# Predicted effects of nanobody replacements at the interface with a PTS sugar transporter subunit IIB

The target was the PTS sugar transporter subunit IIB from Bacillaceae.

Target sequence: MKILLCCAAGMSTSIIVKKMQASAESQGKQYMIKAVDQGKAEDDIKDCDVVLLGPQIRFSLPRFQELGKQYNVPVEVINQMHYGMCNGEAILQHAESMVSKA

Starting nanobody, numbered sequentially from its first residue: QVQLVETGGGLVQAGGSLRLSCAASGNIFSISNMGWYRQAPGKQRELVAAILISGEADYADSVQGRFTISRDNAKNAVYLQMNSLTPEDTAVYFCNALRIYPGDPDRFYDYWGQGTQVTVSS

The two are predicted to dock like this:
Amino acid sequence: MKILLCCAAGMSTSIIVKKMQASAESQGKQYMIKAVDQGKAEDDIKDCDVVLLGPQIRFSLPRFQELGKQYNVPVEVINQMHYGMCNGEAILQHAESMVSKA
Amino acid sequence: QVQLVETGGGLVQAGGSLRLSCAASGNIFSISNMGWYRQAPGKQRELVAAILISGEADYADSVQGRFTISRDNAKNAVYLQMNSLTPEDTAVYFCNALRIYPGDPDRFYDYWGQGTQVTVSS
């Protein structure tokens, strides 16, 4: 599974990616987890399975959902407390639930 | 070395209240995002309440309106007030401190307590 995180610049997104990767590895799962700035996300969305937006860019959700529809890629916003606590396990579970719905 | 210790757990009847406390051996609460997690038997650990360095607090939907997280930097303590408890709130509750460095996005420290048991009887 390929997971794209789209966050605002200056956020500690690398912490979230590291914790999500650690959770996947502890479960024996090999996921590709990549974080990009929102301005670069359009090139990457076509090659991923799900997109998660940081809560600070929630205002961009409608735009990213329209783009995601073009590639059949679900887009949702990360829960604010999971983001603030860098809860990689919960964010990974969120991403997995998005694929299961499809 | 920072150590977190949870207290205030125990047995309570449904509809009752408990107040959990988390104390630290170091002065880290003013510089950390703080969370309360819980883990019921056979379930994954879940974050139920968080209070950020900014003072902003947020809650899981399942506890919204019933639980209140607060921070007292003078006492170096974080609290979870749990009201209107139900048997579904039965779990081990863990305090967590996440310290991040804004100038270094790869550096963080993650401190956990040993947990305190909360049991809500029907």

All structures and binding effects described here were computed from models, and none has been tested at the bench.

## D58F + D110E

With D58F + D110E included, the nanobody was predicted to outbind the reference, at this point the starting design, and the mutant became the new reference. In CDR2, Asp58 had made only marginal contact with target Gln80 and Met81, whereas Phe58 packed against both. In CDR3, residue 110 kept its salt bridge with target Lys19 through the change from Asp to Glu. Binder Glu56 lost its hydrogen bond to Gln80. The apolar ring of Phe58 probably suited Met81 better than a charged side chain did, although the two replacements were not separated.

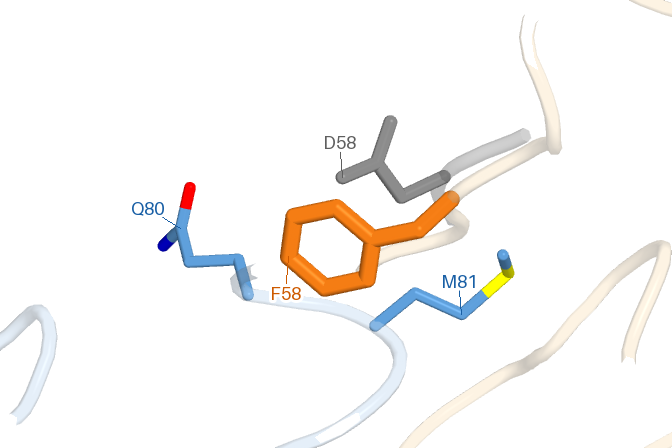
Close-up of D58F, with the old side chain in gray, the new one in orange and target residues Gln80 and Met81 in blue. Here and below, any dashes link polar atoms that lie close in one sampled model; a bond that most other predictions lack is treated as absent in the text.

## L52G + G103Y

The nanobody bearing L52G + G103Y was predicted to engage the target less tightly than the reference did, and the reference was retained. Leu52 in CDR2 had packed against target Gly84, and Gly52 made no lasting contact. In CDR3, Gly103 had lightly touched target Met11, and the much larger Tyr103 found no stable partner. Elsewhere, binder Asn96 came to pack on Met85, while Phe108 lost its packing on Lys19. Removing the apolar side chain at position 52 probably contributed to the decline.

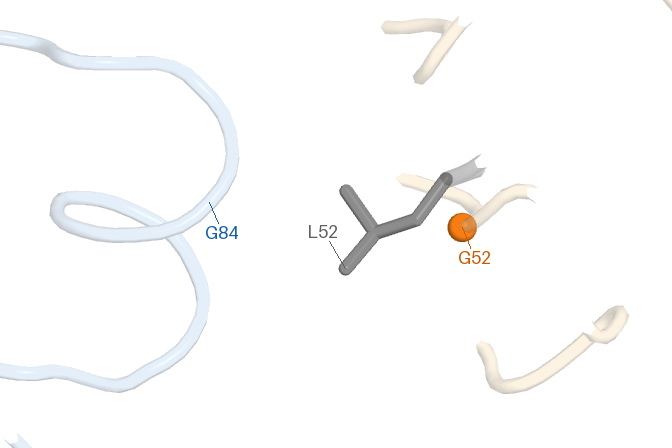
Close-up of L52G, with target residue Gly84 drawn.

## D104Y + D106M

The model indicated that D104Y + D106M weakened the interface with the target, so the reference stayed in place. Both positions lie in CDR3. Asp106 had formed a salt bridge with target Lys18; Met106 packed instead on Ser12 and Ile15. Asp104 had only grazed Met11, and Tyr104 made no steady contact. The uncharged Met106 could not replace the charge pairing with Lys18, a plausible reason for the weaker prediction.

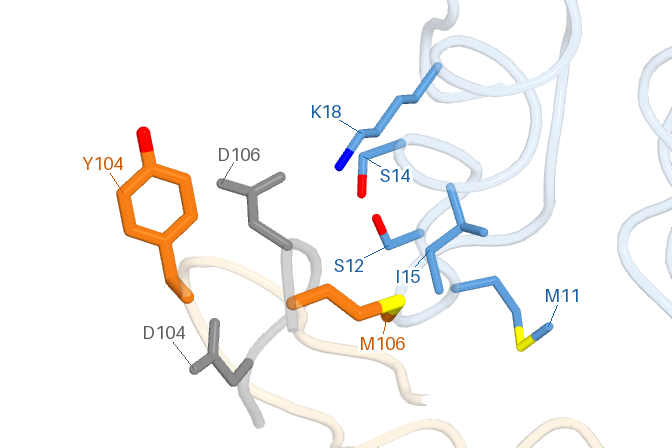
Close-up of D106M and D104Y, with target residues Met11, Ser12, Ser14, Ile15 and Lys18 drawn.

## G35M + I100V

With G35M + I100V engineered into the nanobody, the target was predicted to find it a far looser partner, and the reference was unchanged. Gly35 in CDR1 had been in slight contact with target Met85, and Ile100 in CDR3 had packed on Ile15. The mutant could not be placed reliably on the target, so its new contacts could not be read. The bulk of Met35 in place of glycine may have been poorly tolerated, but the replacements were not tested apart.

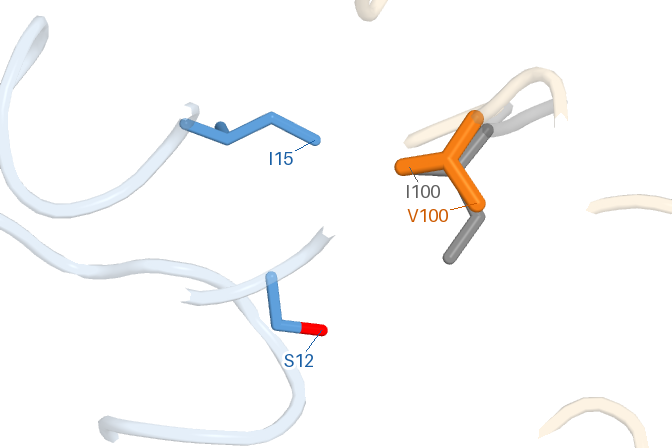
Close-up of I100V, with the mutant laid onto the earlier design's pose and target residues Ser12 and Ile15 drawn.

## L98R + Y101R

The nanobody bearing L98R + Y101R was predicted to underperform the reference by a wide margin, and it was not carried forward. In CDR3, Leu98 had packed on target Met85 and Cys86, while Tyr101 had made a minor contact with Met11. No dependable binding arrangement was obtained for the mutant. A positively charged arginine was probably a poor substitute for leucine against Met85 and Cys86; the share owed to Y101R remained unknown.

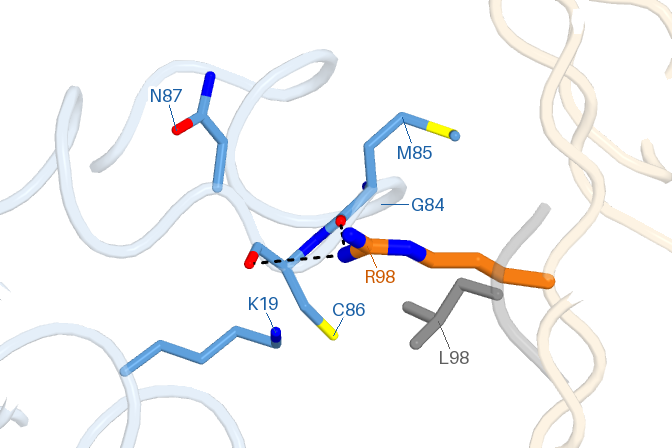
Close-up of L98R, with target residues Lys19, Gly84, Met85, Cys86 and Asn87 drawn.

## Y59F + G103M + F108L

Introducing Y59F + G103M + F108L gave a predicted decline in binding, and the reference was kept. Phe59 in CDR2 grazed target Met81 much as Tyr59 had. In CDR3, Met103 lost the slight touch of Gly103 on Met11, and Leu108 still packed on Ile15 but no longer on Lys19. The salt bridge between binder Asp106 and target Lys18 also disappeared. The smaller, non-aromatic surface of Leu108 may have contributed, though the three replacements were made together.

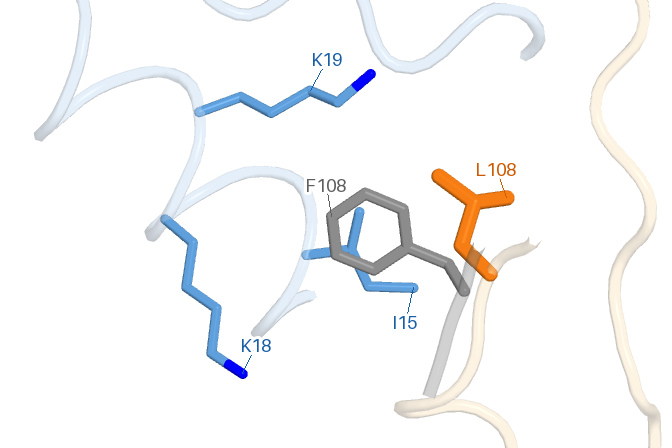
Close-up of F108L, with target residues Ile15, Lys18 and Lys19 drawn.

## P102R + D104P + E110D

With P102R + D104P + E110D included, the nanobody was predicted to outbind the reference, and this mutant replaced it. All three positions are in CDR3. Arg102 made a slight contact with target Ser12, where Pro102 had touched Met11. Pro104 had no steady contact, and Asp110 preserved the salt bridge with Lys19. Binder Asp106 gave up its salt bridge with Lys18 and packed on Ile15. These contacts did not explain the gain, but they showed that the Asp106 salt bridge was not required for a better prediction.

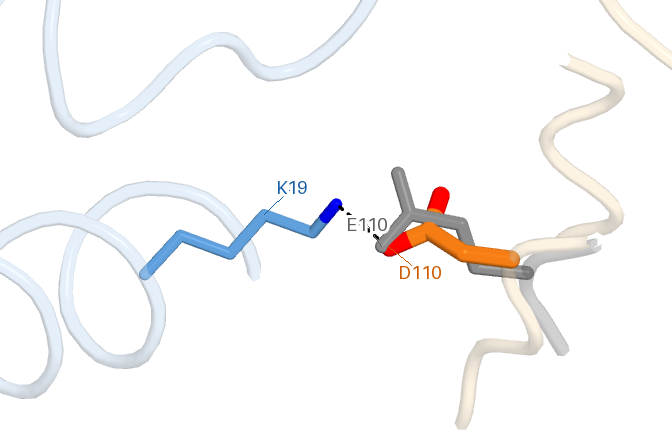
Close-up of E110D, with target residue Lys19 drawn.

## N33S + A50F

The nanobody bearing N33S + A50F was predicted to engage the target far less tightly than the reference did, which therefore remained in use. The side chain of Asn33 in CDR1 had hydrogen-bonded to the backbone of target Gly84, and Ala50 in CDR2 had packed on Met81 and Met85. The mutant's own contacts could not be established with any assurance. Phe50 was much larger than alanine and may have been difficult to accommodate, but a contribution from N33S could not be excluded.

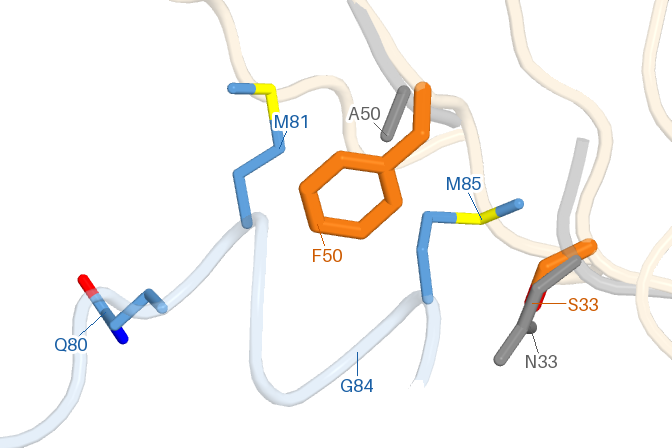
Close-up of A50F and N33S, with the mutant laid onto the earlier design's pose and target residues Gln80, Met81, Gly84 and Met85 drawn.

## F58D + R102P

The model indicated that F58D + R102P greatly weakened the interface with the target, and the reference stood. Phe58 in CDR2 had packed on target Gln80 and Met81; Arg102 in CDR3 had only brushed Ser12. Both replacements restored residues of the starting design, yet the mutant yielded no trustworthy pose. Returning a negative charge to the position facing Met81 was the likelier source of the loss, an inference consistent with the earlier D58F mutant.

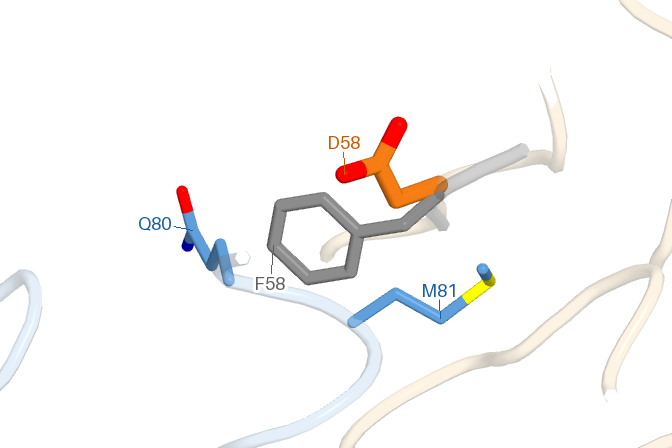
Close-up of F58D, with target residues Gln80 and Met81 drawn.

## E56M + I100M + R102P

With E56M + I100M + R102P engineered into the nanobody, the target was predicted to find it a tighter partner, and the mutant became the new reference. Met56 in CDR2, like Glu56 before it, had no steady contact. In CDR3, Met100 packed on target Met11 as well as Ile15, where Ile100 had packed on Ile15 alone, and Pro102 packed on Met11. Binder Asp106 exchanged packing on Ile15 for packing on Met11, and its backbone gained a hydrogen bond to Lys18. The added apolar contact with Met11 probably helped, without showing which replacement mattered most.

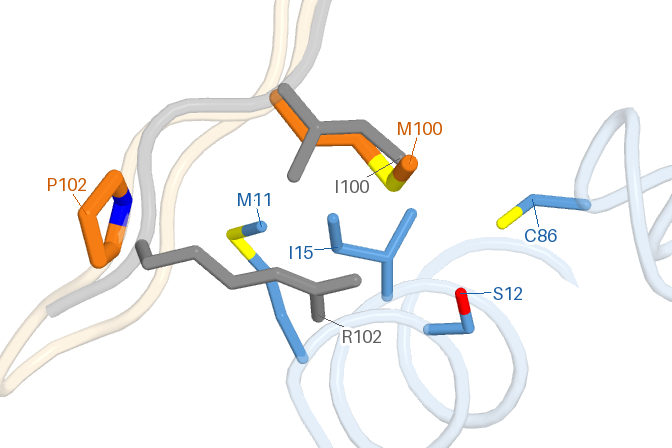
Close-up of I100M and R102P, with target residues Met11, Ser12, Ile15 and Cys86 drawn.

## M100V + D106G

The nanobody bearing M100V + D106G was predicted to underperform the reference by a wide margin, and the reference was kept. In CDR3, Met100 had packed on target Met11 and Ile15, but Val100 only skimmed Met11. Asp106 had packed on Met11, hydrogen-bonded to Ser14 and made a backbone hydrogen bond to Lys18; Gly106 held none of these. Pro102 lost Met11, and Phe108 exchanged Lys19 for Met11. Loss of the Asp106 side chain was a likely contributor, alongside the shorter side chain at position 100.

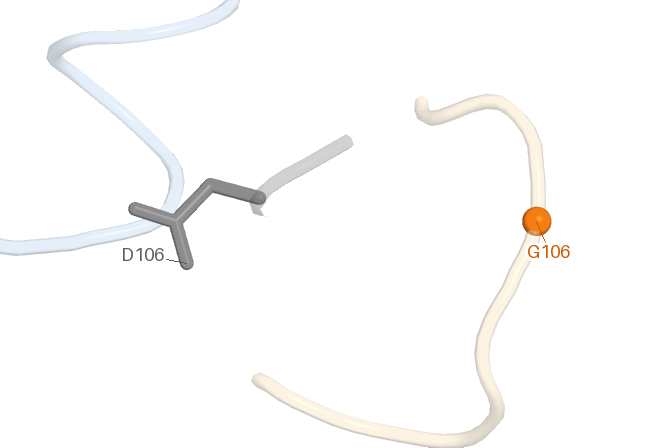
Close-up of D106G, with the old binder laid onto the new pose and no target residue close enough to be drawn.

## F58D + M100I + D106G

Introducing F58D + M100I + D106G gave a large predicted decline in binding, and the mutant was set aside. Asp58 in CDR2 packed on target Met81 but no longer on Gln80, although binder Met56 now packed on Gln80. In CDR3, Ile100 retained packing on both Met11 and Ile15. Gly106 merely approached Met11, Ser14 and Lys18, without the hydrogen bonds of Asp106. Since Ile100 preserved its contacts, the loss more likely arose from the polar or charge changes at positions 58 and 106.

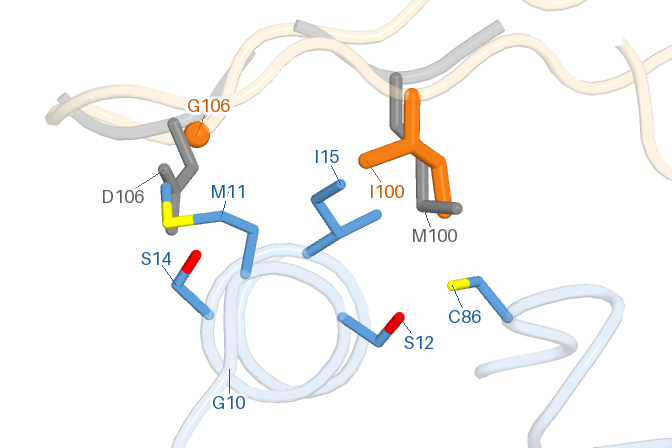
Close-up of M100I and D106G, with target residues Gly10, Met11, Ser12, Ser14, Ile15 and Cys86 drawn.

## F58W + L98F + F108L

With F58W + L98F + F108L included, the nanobody was predicted to fall far short of the reference, which was retained. Phe58 in CDR2 had packed on target Gln80 and Met81; in CDR3, Leu98 had packed on Met85 and Cys86, and Phe108 on Ile15 and Lys19. The modelled position of the mutant was too uncertain for its contacts to be interpreted. Changes in side-chain size at three packed positions may have disturbed the fit, but no single replacement could be held responsible.

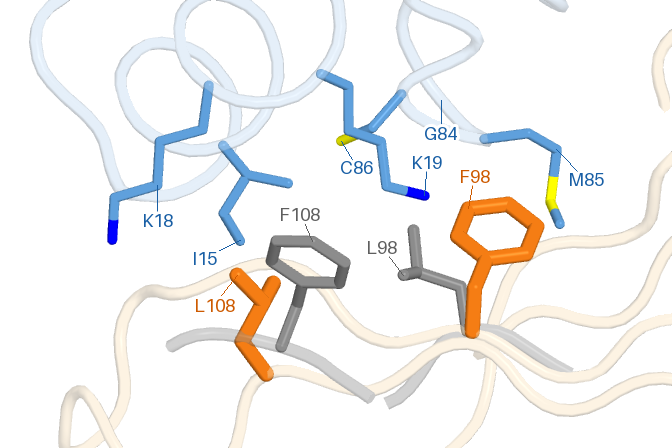
Close-up of L98F and F108L, with the mutant laid onto the earlier design's pose and target residues Ile15, Lys18, Lys19, Gly84, Met85 and Cys86 drawn.

## M56E + M100I + R107K

The nanobody bearing M56E + M100I + R107K was predicted to engage the target far less tightly than the reference did, and no change was carried forward. Met56 in CDR2 had no steady contact, and Arg107 in CDR3 only a slight one with target Ile15. Met100 had packed on Met11 and Ile15. No reliable pose emerged for the mutant. The earlier contacts did not explain so large a loss, particularly as R107K conserved positive charge and Ile100 had kept its packing in the preceding F58D + M100I + D106G mutant.

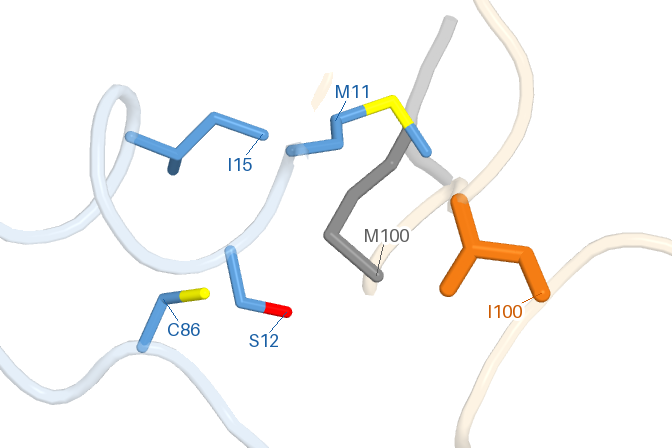
Close-up of M100I, with the mutant laid onto the earlier design's pose and target residues Met11, Ser12, Ile15 and Cys86 drawn.

## L52E + Y59F + L98V

The model indicated that L52E + Y59F + L98V greatly weakened the interface with the target, and the reference was unchanged. In CDR2, Leu52 had packed on target Gly84, while Glu52 only skirted Gln80 and Gly84; Phe59 kept the faint contact with Met81. In CDR3, Val98 retained Met85 but lost Cys86. Binder Asn96 gained packing on Met85, and Met100 and Phe108 on Cys86, while the backbone hydrogen bond from Asp106 to Lys18 was lost. Replacing apolar Leu52 with a charged residue probably contributed.

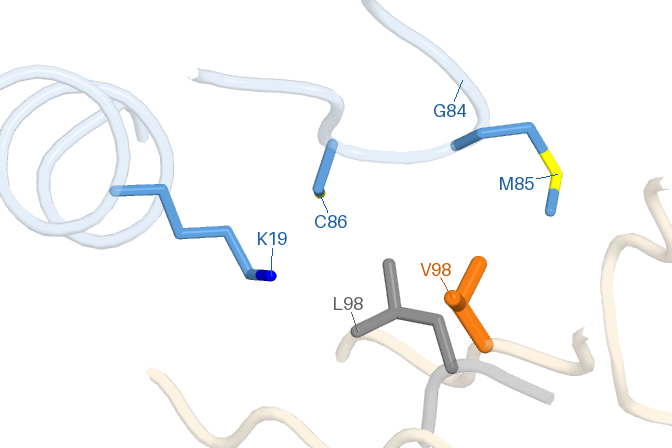
Close-up of L98V, with target residues Lys19, Gly84, Met85 and Cys86 drawn.

## N33Y + R107I

With N33Y + R107I engineered into the nanobody, the target was predicted to find it a far looser partner, so the reference remained. The side chain of Asn33 in CDR1 had hydrogen-bonded to the backbone of target Gly84, and Arg107 in CDR3 had lightly contacted Ile15. The mutant's placement was unresolved. Tyr33 was considerably larger than asparagine and may not have fitted in its place, although R107I also removed a positive charge and its effect was not isolated.

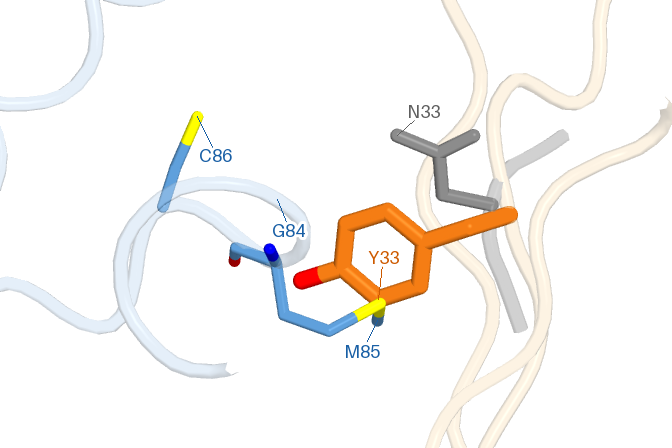
Close-up of N33Y, with the mutant laid onto the earlier design's pose and target residues Gly84, Met85 and Cys86 drawn.

## A50V + Y59F + F108L

The nanobody bearing A50V + Y59F + F108L was predicted to underperform the reference by a wide margin, and it was not adopted. In CDR2, Val50 still packed on target Met81 and Met85, and Phe59 still grazed Met81. In CDR3, Leu108 kept packing on Ile15 and Lys19. Binder Leu52 lost its packing on Gly84, and the Asp106 backbone lost its hydrogen bond to Lys18, while Asn96 gained packing on Met85. The direct contacts were largely preserved and accounted for the size of the loss only in part.

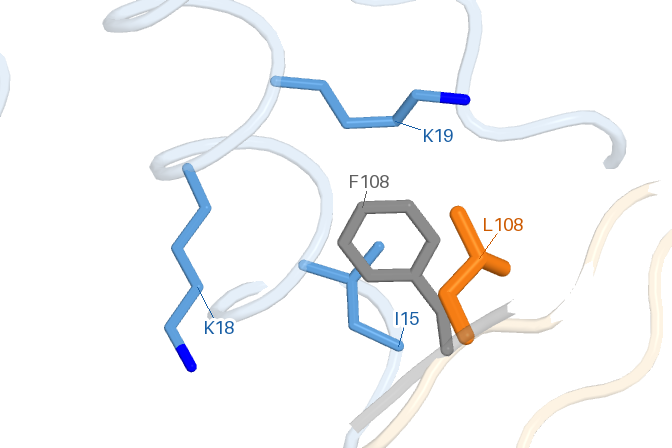
Close-up of F108L, with target residues Ile15, Lys18 and Lys19 drawn.

## F58Y + M100V + D106G

Introducing F58Y + M100V + D106G gave a large predicted decline in binding, and the reference was retained. Tyr58 in CDR2 kept the packing on target Gln80 and Met81 and added a hydrogen bond to Gln80. In CDR3, Val100 had no steady contact, and Gly106 did no more than touch Met11, losing the hydrogen bonds of Asp106 to Ser14 and Lys18. The losses at positions 100 and 106 therefore seemed likelier causes than the added hydroxyl at position 58.

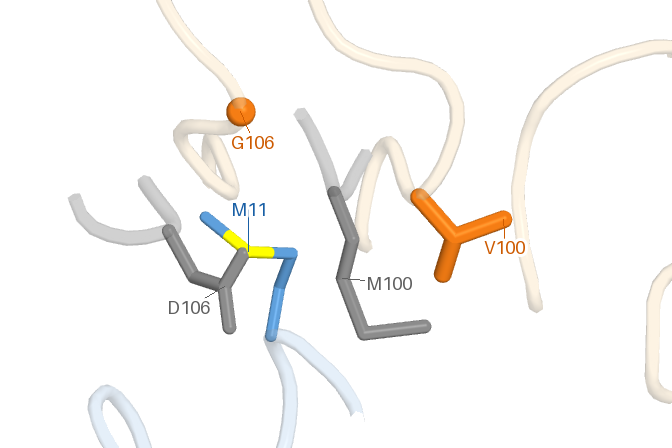
Close-up of D106G and M100V, with the old binder laid onto the new pose and target residue Met11 drawn.

## L98D + Y101A + D106Y

With L98D + Y101A + D106Y included, the nanobody was predicted to bind far less well than the reference, which was left unaltered. All three positions are in CDR3. Leu98 had packed on target Met85 and Cys86, Tyr101 had lightly touched Met11, and Asp106 had combined packing on Met11 with hydrogen bonds to Ser14 and Lys18. The mutant could not be positioned dependably. A negative charge in place of Leu98 was probably unfavorable beside Met85 and Cys86, but the three effects remained entangled.

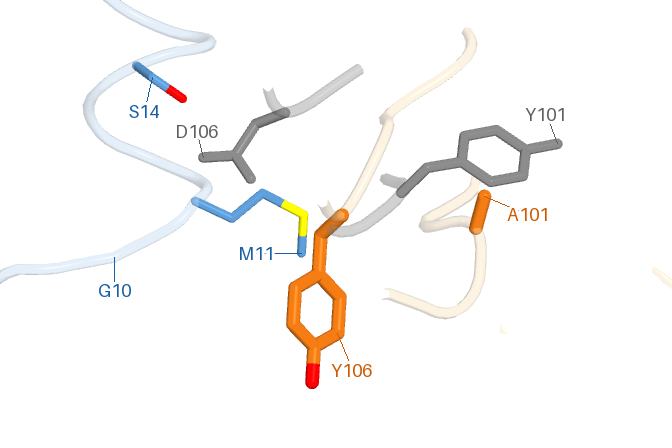
Close-up of D106Y and Y101A, with the mutant laid onto the earlier design's pose and target residues Gly10, Met11 and Ser14 drawn.

## Best design

The best design overall was the E56M + I100M + R102P mutant. Relative to the starting nanobody it carried E56M, D58F, I100M and D104P, and it was predicted to bind far better.

Best design sequence: QVQLVETGGGLVQAGGSLRLSCAASGNIFSISNMGWYRQAPGKQRELVAAILISGMAFYADSVQGRFTISRDNAKNAVYLQMNSLTPEDTAVYFCNALRMYPGPPDRFYDYWGQGTQVTVSS

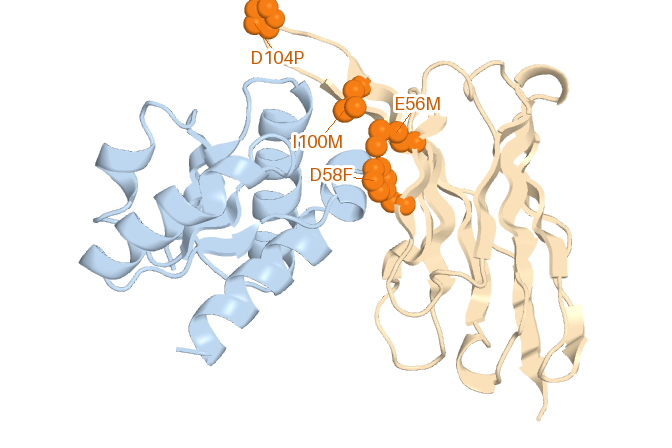
The whole complex, with the target in pale blue, the binder in pale orange and the side chains that differ from the starting design as orange spheres.

## What this target favored in a binder

The predictions favored an apolar CDR2 surface against target Met81, Gly84 and Met85. Phe58 was the preferred residue at its position: Asp was consistently disfavored, while Tyr and Trp were tested only alongside other changes. Leu52 was favored over Gly or Glu, and small Ala50 over Val or Phe. Asn33 in CDR1, which bonded to the Gly84 backbone, was favored over Ser or Tyr, again in combined mutants.

In CDR3, the predictions favored Leu98 against Met85 and Cys86; Arg, Asp, Phe and Val all appeared in weaker mutants. Met100 and Pro102 supplied apolar contact with Met11, and Val100 was a poor choice in every combination tried. Asp106 was favored for its hydrogen bonds to Ser14 and Lys18, with Gly, Met and Tyr all accompanying losses. Phe108 was preferred to Leu, even where Leu kept the same contacts. An acidic residue at position 110 was useful for pairing with Lys19, and either Asp or Glu sufficed.

The main features to avoid were charge at positions 52, 58 and 98, added bulk at position 50, and loss of the Asp106 side chain. Contacts alone were an incomplete guide: D104P and E56M accompanied gains without steady contacts of their own, and Y59F accompanied losses with its contact unchanged. Because the replacements were made in groups, these preferences are best treated as predictions to be tested one at a time.